# Refining a minibinder against a pullulanase all-beta domain-containing protein

The target is a pullulanase all-beta domain-containing protein from the Terrabacteria group.

Target sequence: MDLLAHAVVLTSQGIPFLYGGEELLRTKGGNHNSYNAGDSVNRIEWARKAKYREVFDYFKGLLKLRREHPAFRMTTAEQVRKQLVFLPSPKGTVAFLLVGHANGDPWDSILVAYNQTKSSQSIILPDPGRWVVVVNDKQAGTSPVKEGAFVHGDAVLPPLSVMVLFR

Starting binder sequence: SSKKDKKALQKAAEKQFKEFQKFIDKLEEKVDSSEDEEEFFKDLLGDFPGANPPDAILSAIWMIFIAPIILLASS

In silico complex, binder last:
Amino acid sequence: MDLLAHAVVLTSQGIPFLYGGEELLRTKGGNHNSYNAGDSVNRIEWARKAKYREVFDYFKGLLKLRREHPAFRMTTAEQVRKQLVFLPSPKGTVAFLLVGHANGDPWDSILVAYNQTKSSQSIILPDPGRWVVVVNDKQAGTSPVKEGAFVHGDAVLPPLSVMVLFR
Amino acid sequence: SSKKDKKALQKAAEKQFKEFQKFIDKLEEKVDSSEDEEEFFKDLLGDFPGANPPDAILSAIWMIFIAPIILLASS
């Protein structure tokens, strides 16, 4: 029930997420329409700093994960119903599995978790074995993250973050 | 009647989800062919005035991870 509500809320907030930086823009100028040409110059200079590189690498990693892993490319409701399983998770979080080599994926099980809260939240892993983290708040891709890549028992999600694990 | 409307909604949601997949496929081609991250985001964000590179991450999270939940919820 909360999972369906989460899906609706996240869908409704898609446009707000696209403009997630507007609060920073409001603090600086308050009216980005009046700074259209100046906004373009500022975004180019901002993009040449370390943040632009980090965002591009993370974005590229997410797309690589999707491209290499068909589990993220299911296209029918029947297939999703068969292979997507929601997990119990704290309020303000969503967690689900893609199971059974979903859509022919080489990974047996994939866990996706999203923490919408401003505090760290823990997701209980469904199996006692080792899970491998490929997406966290700093890195995204198909390889284990540099720090905290191997987890057992539970996964600790930082505030306002996503995590993807496989086994 | 209500079963008929539910199936029609589900079919429309599946069609919309396939269109999302085609859009993401085009993004992957742009990323693969791009050697300049600044030009990539400048081109991408030009369609969405006021958007910035962190918004592109949120959009990707949405399209890859959240869209299947929407498809399931529509069924």
């Amino acid at each position: 029930m909360d999972l369906l509500a989460h899906a609706v809320v996240l869908t409704s907030q898609g446009i707000p997420f696209l403009y997630g930086g507007e609060e920073l823009l409001r603090t600086k100028g308050g009216n980005h329409n009046s700074y259209n040409a100046g906004d373009s110059v500022n975004r180019i200079e901002w993009a040449r700093k370390a943040k632009y590189r980090e965002v591009f690498d993370y974005f590229k990693g997410l797309l690589k994960l999707r491209r290499e892993h068909p589990a993220f490319r299911m296209t029918t409701a029947e297939q999703v119903r068969k292979q997507l399983v929601f997990l119990p998770s704290p309020k303000g979080t969503v967690a689900f599995l893609l199971v059974g080599h979903a859509n022919g994926d080489p990974w047996d099980s994939i866990l996706v978790a999203y923490n919408q809260t401003k505090s760290s939240q823990s997701i209980i892993l469904p199996d006692p074995g080792r899970w491998v983290v490929v997406v966290n708040d700093k890195q995204a891709g198909t390889s284990p993250v540099k720090e905290g890549a191997f987890v057992h028992g539970d996964a600790v999600l930082p505030p306002l973050s996503v995590m993807v694990l496989f086994r | 009647s209500s079963k008929k409307d539910k199936k029609a909604l589900q079919k429309a949601a599946e069609k919309q989800f396939k269109e999302f997949q085609k859009f993401i496929d085009k993004l992957e081609e742009k990323v693969d062919s791009s050697e300049d991250e600044e030009e990539f985001f400048k081109d991408l964000l030009g369609d969405f005035p006021g958007a910035n590179p962190p918004d592109a991450i949120l959009s990707a999270i949405w399209m890859i991870f959240i869209a299947p939940i929407i498809l399931l919820a529509s069924s």

All structures and binding effects described here come from computation, and none was measured.

## Binder helices 1 and 2

Round 1 makes two replacements in the binder's first helix, F to K at position 17 and E to Q at position 28. F17 rests on target M74 and T75, while E28 lies against target L63 and R67 and forms a salt bridge with R66. The pair is expected to hurt badly, so the starting design remains the running best. The variant has no reliably modelled pose. Losing both an aromatic contact and a charge pair may explain the result, but their shares cannot be separated.

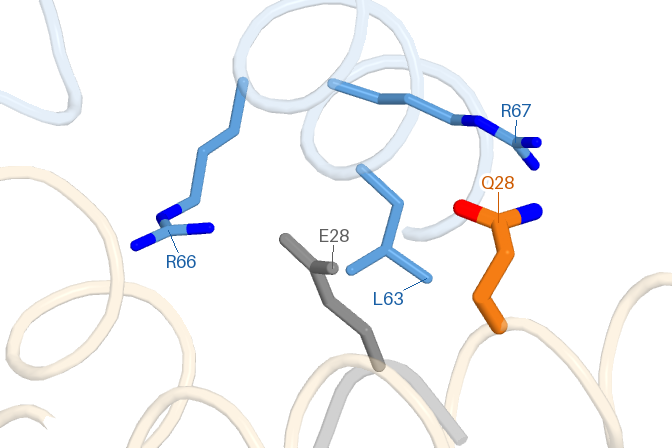
E to Q at position 28 near target L63, R66 and R67, with the old side chain gray, the new one orange and target residues blue. Dashes in these pictures mark polar contacts in a single prediction; the discussion ignores those that don't recur across predictions.

Round 2 changes D to F at position 25 and F to M at position 41. D25 pairs with target R66, and F41, in helix 2, sits against target Y52, V55 and F56. The computed effect is unfavorable, and both are dropped. The binder's placement is again uncertain, so one can only suspect that the acid, the ring or both are missed.

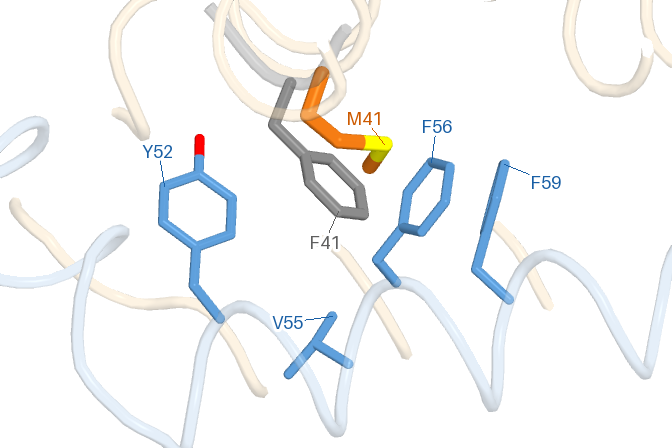
F to M at position 41, overlaid on the earlier pose, with target Y52, V55, F56 and F59.

## Helix 3 and its approach

Round 3 combines A to E at position 51, P to Q at position 53 and I to T at position 66. A51, in a loop, grazes target Y19, P53 meets target Y52 and V55, and I66 has no lasting contact. Predicted binding hardly changes, and the running best stays. In a shifted pose, E51 has no steady partner, Q53 only brushes Y52, and T66 reaches target Y114. Gains and losses may cancel.

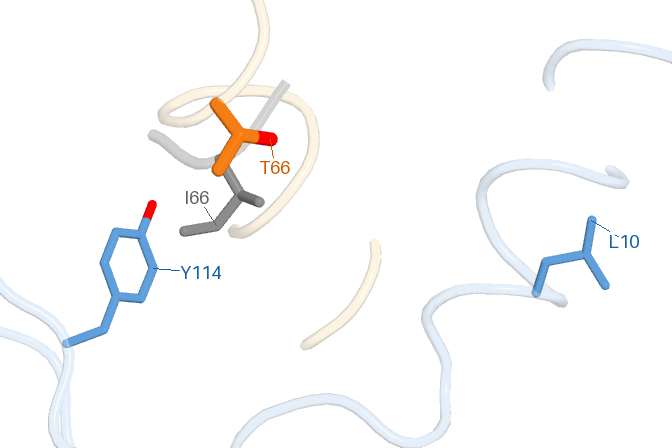
I to T at position 66, with target L10 and Y114.

Round 4 tries S to T at position 59, where the serine just skims target L18. This is expected to help, and the variant becomes the running best. The pose moves, yet T59 makes no consistent contact with the target. The contacts do not explain the gain.

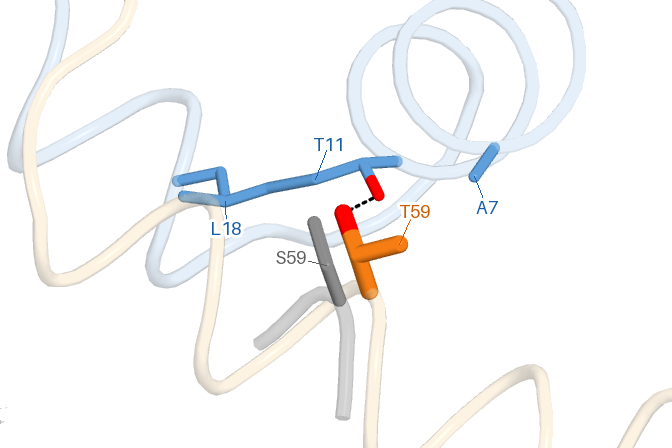
S to T at position 59, with target A7, T11 and L18.

Round 5 changes P to L at position 53, where the proline opens helix 3 against target Y52 and V55. The replacement is computed to be unfavorable and is discarded. Leucine keeps both partners and adds target L25, but binder I57 loses target Y58. Proline may help position the helix, although the neutral combination in round 3 suggests that it is not indispensable.

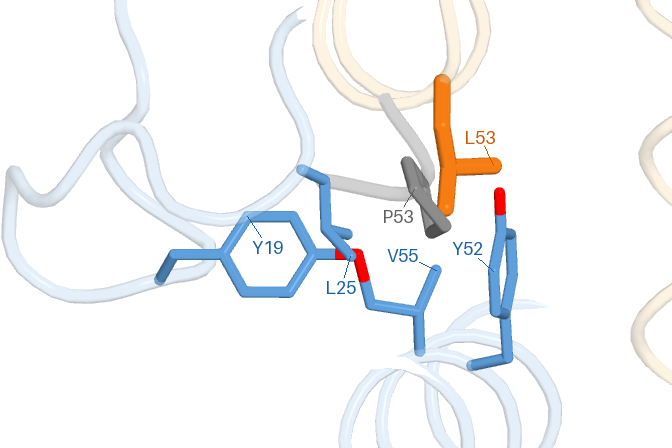
P to L at position 53, with target Y19, L25, Y52 and V55.

Round 6 brings F to E at position 23, D to Q at position 55 and L to R at position 58. In the running best, neither F23 nor D55 holds a steady contact, while L58 lies on target I15, F17 and L18. Together they are computed to be favorable, and all three carry forward. E23 and Q55 also lack steady partners, but R58 lies against target G14 and Y19 and hydrogen bonds to the latter. Binder F41 also gains target F59. Arginine's long stem and polar tip may suit this partly polar surface, though it cannot be credited alone.

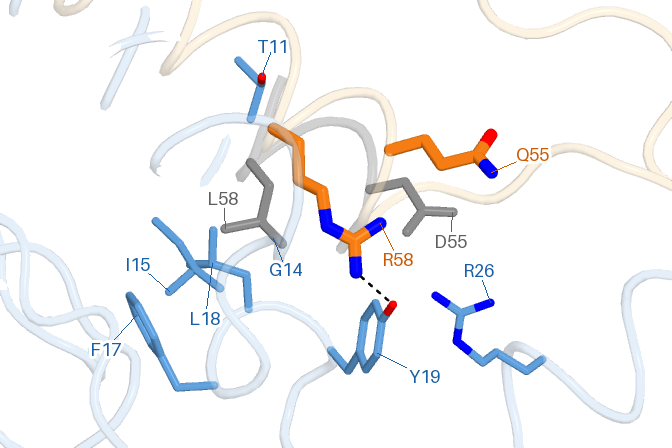
L to R at position 58 and D to Q at position 55, with target G14, I15, F17, L18 and Y19.

## Around target Y52, R66 and R81

Round 7 pairs I to L at position 24 with E to P at position 37. I24 leans on target R66, and E37 on target Y52, R53 and F56. The pair is expected to help and joins the running best. Both new residues keep the same partners. Elsewhere, binder I61 gains target V162 and binder L72 gains target F86, while some contacts with target Y114 and F59 disappear. Proline often suits a helix's first turn and may steady helix 2 against the target's aromatic rings, but the leucine could matter too.

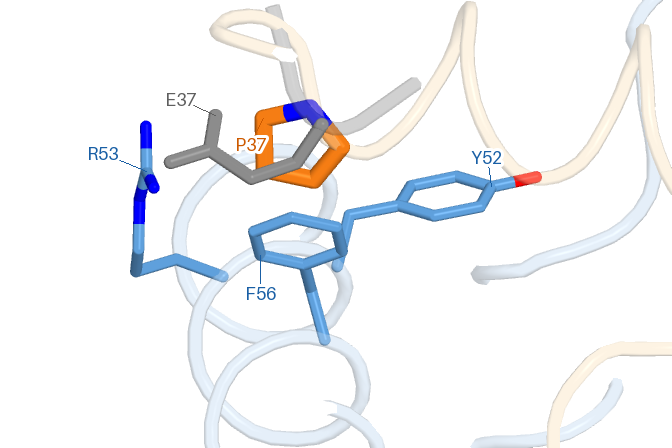
E to P at position 37, with target Y52, R53 and F56.

Round 8 revisits P to L at position 53, now with I to M at position 64. Here P53 touches target L25 and Y52, and I64 nestles among target L62, R66 and F72. The computation finds this unfavorable, and neither is kept. The pose shifts, both new side chains lack stable contacts, and binder I57 again loses target Y58. Since the leucine was already unfavorable alone, the methionine's part is unclear.

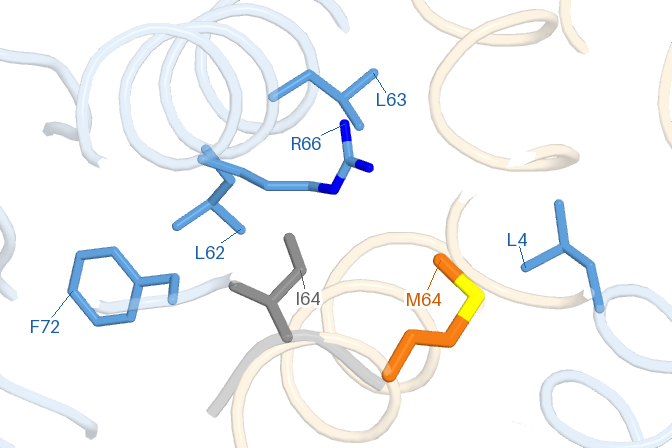
I to M at position 64, with target L62, L63, R66 and F72.

Round 9 tests Q to E at position 10, which sits against target A77. It is expected to make little difference, so Q10 stays. The glutamate keeps A77 and adds a salt bridge to target R81 as the pose adjusts. A charge pair at the rim may barely repay the cost of shedding water.

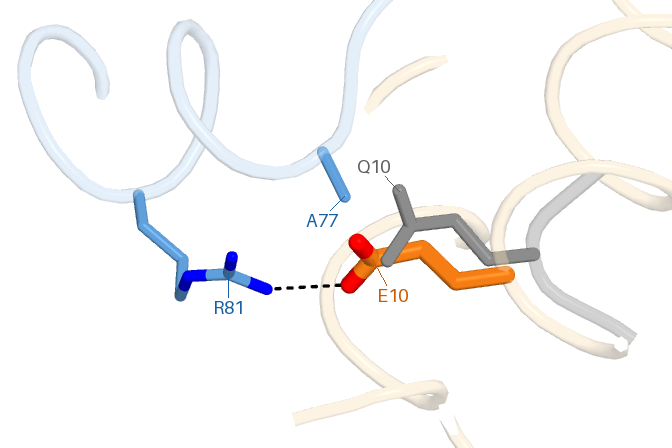
Q to E at position 10, with target A77 and R81.

Round 10 introduces E to M at position 28, E to Y at position 35 and F to L at position 40. E28 forms salt bridges with target R66 and R67, E35 grazes target R53, and F40 covers target F56 and F59. The set is computed to be strongly unfavorable and is rejected. M28 touches target L63, K64 and R67 but cannot pair with their charges, Y35 still only grazes R53, and L40 reaches F56 alone. The lost salt bridges, which echo round 1, and the smaller side chain at 40 are both plausible causes.

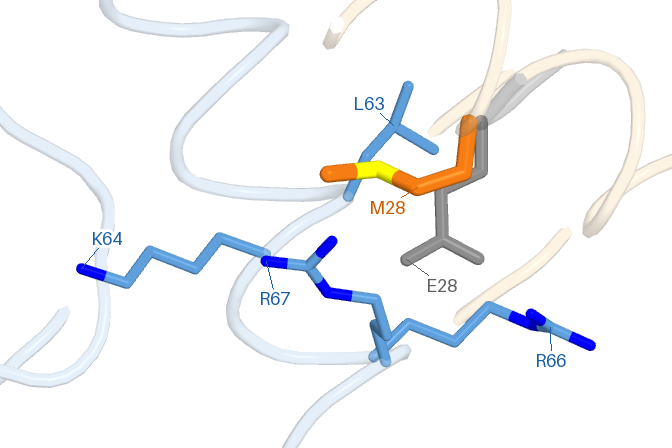
E to M at position 28, with target L63, K64, R66 and R67.

## The patches at target Y52 and A7

Round 11 makes the replacements P to V at position 37, E to W at position 38 and W to F at position 62. P37 contacts target Y52, R53 and F56, E38 touches target Y52 and pairs with R48, and W62 lies on target A7, L10 and T11. These are expected to hurt greatly, leaving the running best unchanged. V37 retains only F56 and W38 forfeits the salt bridge, whereas F62 keeps all three partners. That points toward helix 2 as the source of the loss.

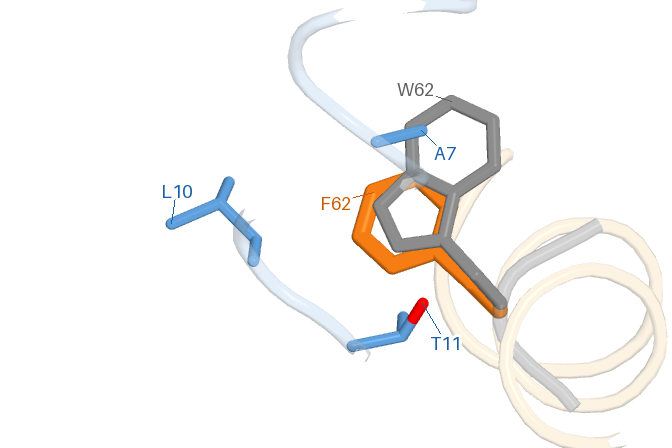
W to F at position 62, with target A7, L10 and T11.

Round 12 isolates W to F at position 62, over the same target A7, L10 and T11. The computed effect is about neutral, and W62 is retained. Phenylalanine gives up L10, while binder R58 gains target T11. A smaller ring seems adequate, which supports placing the previous loss at positions 37 and 38 without distinguishing between them.

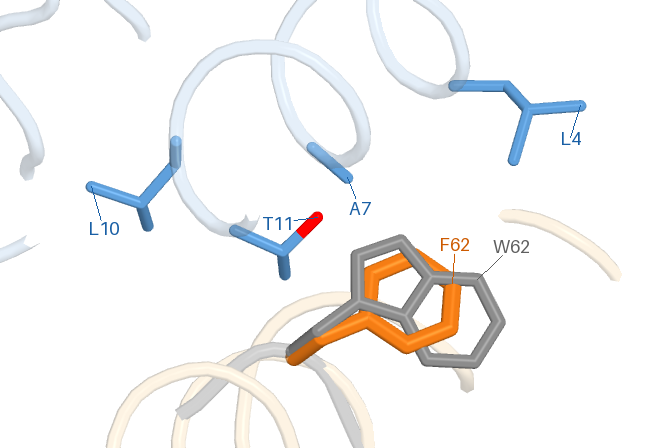
W to F at position 62 on its own, with target L4, A7, L10 and T11.

## Along the target helix from F56 to R66

Round 13 changes V to H at position 31, where valine fits against target F59, K60 and L63. A large unfavorable effect is computed, and valine stays. H31 trades that packing for a backbone hydrogen bond with K60. The pose shifts, and binder L27 loses target L63. Histidine is probably too bulky and polar for this snug site, and a new salt bridge between binder E35 and target R53 does not compensate.

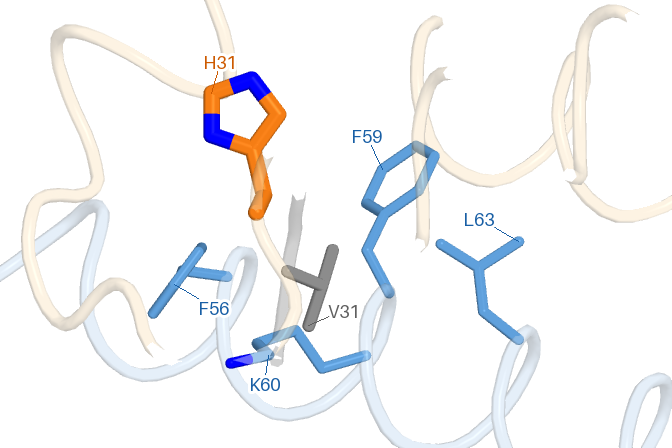
V to H at position 31, with target F56, F59, K60 and L63.

Round 14 couples Q to N at position 21 with V to H at position 31. Q21 hydrogen bonds to target R66 and touches R73, and V31 occupies its site by target F59, K60 and L63. The combination is expected to hurt severely and is set aside. N21 keeps the hydrogen bonds but misses R73. H31 again loses its packing, and binder E28 loses its bridge to target R66. The histidine could account for the result by itself.

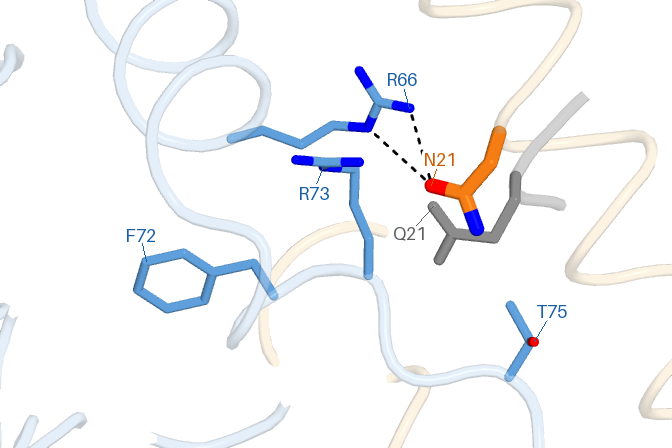
Q to N at position 21, with target R66, F72, R73 and T75.

Round 15 alters helix 3 with I to T at position 64, F to E at position 65 and L to F at position 72. I64 meets target L62, R66 and F72. F65 sits among target L62, L65, F72, V112 and V164, and binder L72 touches target V80, R81 and F86. The trio is computed to be highly unfavorable, and none is adopted. In the shifted pose, T64 and E65 make only glancing contacts, and binder F72 lacks the contact with target F86. Putting a charge into a hydrophobic pocket is the likeliest cause, although it is not tested alone.

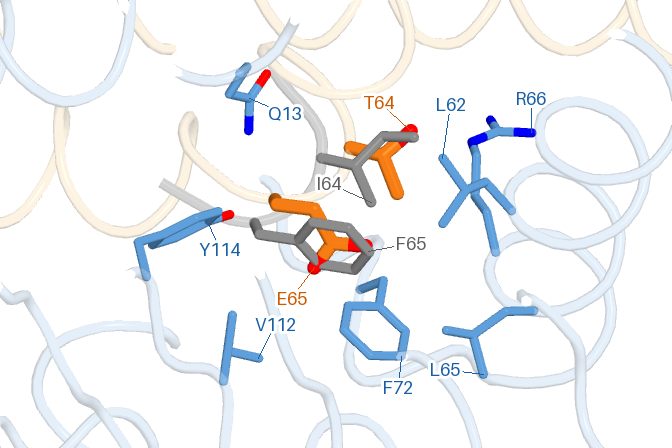
F to E at position 65 and I to T at position 64, with target L62, L65, R66, F72 and V112.

Round 16 joins Q to E at position 10, beside target A77, with V to H at position 31, beside target F59, K60 and L63. Once more the replacements are expected to hurt badly, and the running best stands. E10 forms its bridge to target R81, but H31 and binder L27 both lose their packing on target F59 and L63. With E10 neutral alone, the histidine is the probable cause.

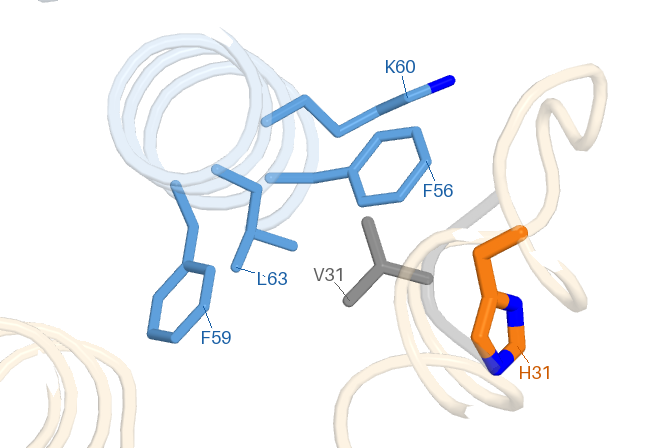
V to H at position 31, with target F56, F59, K60 and L63.

## Beside target V55 and Y58

Round 17 changes F to M at position 17, I to D at position 57 and I to N at position 70. Binder F17 rests on target M74 and T75, I57 on target V55, Y58 and F59, and I70 skims target L3. Their joint effect is computed to be unfavorable, so they are not kept. The pose moves, M17 holds only T75, D57 scarcely reaches V55 and F59, and N70 has no steady partner. Reduced hydrophobic contact, perhaps chiefly at 57, may be responsible.

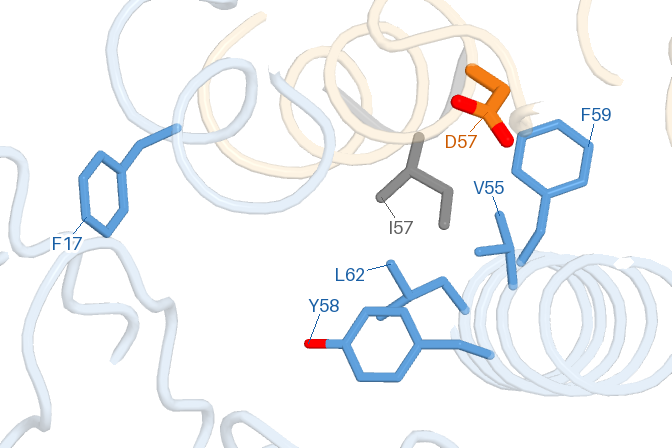
I to D at position 57, with target V55, Y58, F59 and L62.

Round 18 tries I to Y at position 57, against the same target V55, Y58 and F59. This is expected to hurt, and isoleucine stays. Tyrosine keeps V55 and Y58, but the pose shifts and both it and binder L44 lose target F59. Taken with the aspartate variant, this suggests a site that favors a compact, nonpolar side chain.

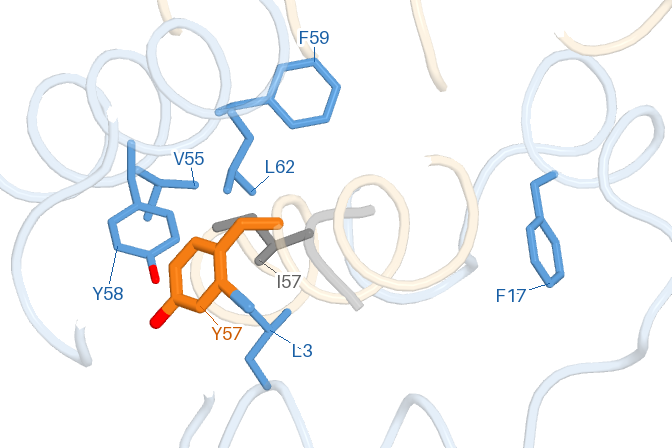
I to Y at position 57, with target V55, Y58, F59 and L62.

## What the predictions favor at this interface

The overall best design emerges from round 7 and carries E23, L24, P37, Q55, R58 and T59. It has a confidently modelled interface and is predicted to bind far better than the starting design.

Final binder sequence: SSKKDKKALQKAAEKQFKEFQKELDKLEEKVDSSEDPEEFFKDLLGDFPGANPPQAIRTAIWMIFIAPIILLASS

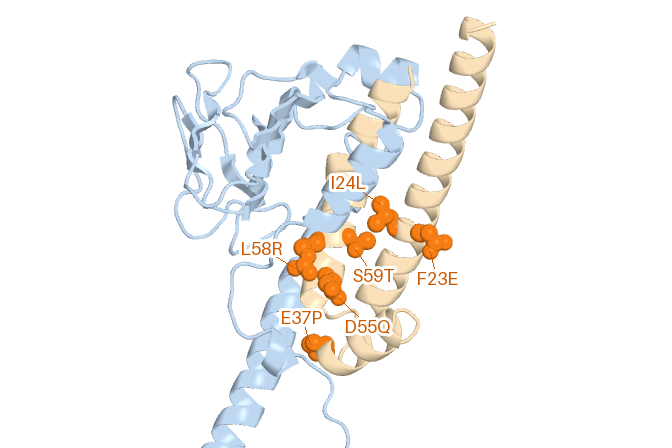
The whole final complex, with the target pale blue, the binder pale orange and side chains that differ from the start as orange spheres.

The predictions favor a hydrophobic core laid along the target helix that bears F56, F59, L62 and L63. Binder V31 and I57 appear to need compact, nonpolar side chains, and these two have evidence from single replacements. Combined replacements suggest keeping the aromatic rings of binder F17, F40, F41 and F65, along with I64. At position 62, tryptophan and phenylalanine serve about equally.

Around that core, the modelled interface pairs binder D25, E28 and D32 with target R66 and R67, binder E38 with target R48, and binder R58 with target E22. Prolines at 37 and 53 suit the helix starts beside target Y52.

The predictions argue against histidine at 31, tyrosine at 57 and leucine at 53, and less directly against putting charges into hydrophobic sites or removing the acids that meet the target's arginines. An extra salt bridge at the rim, as at position 10, brings no computed gain and does not make up for disrupted packing.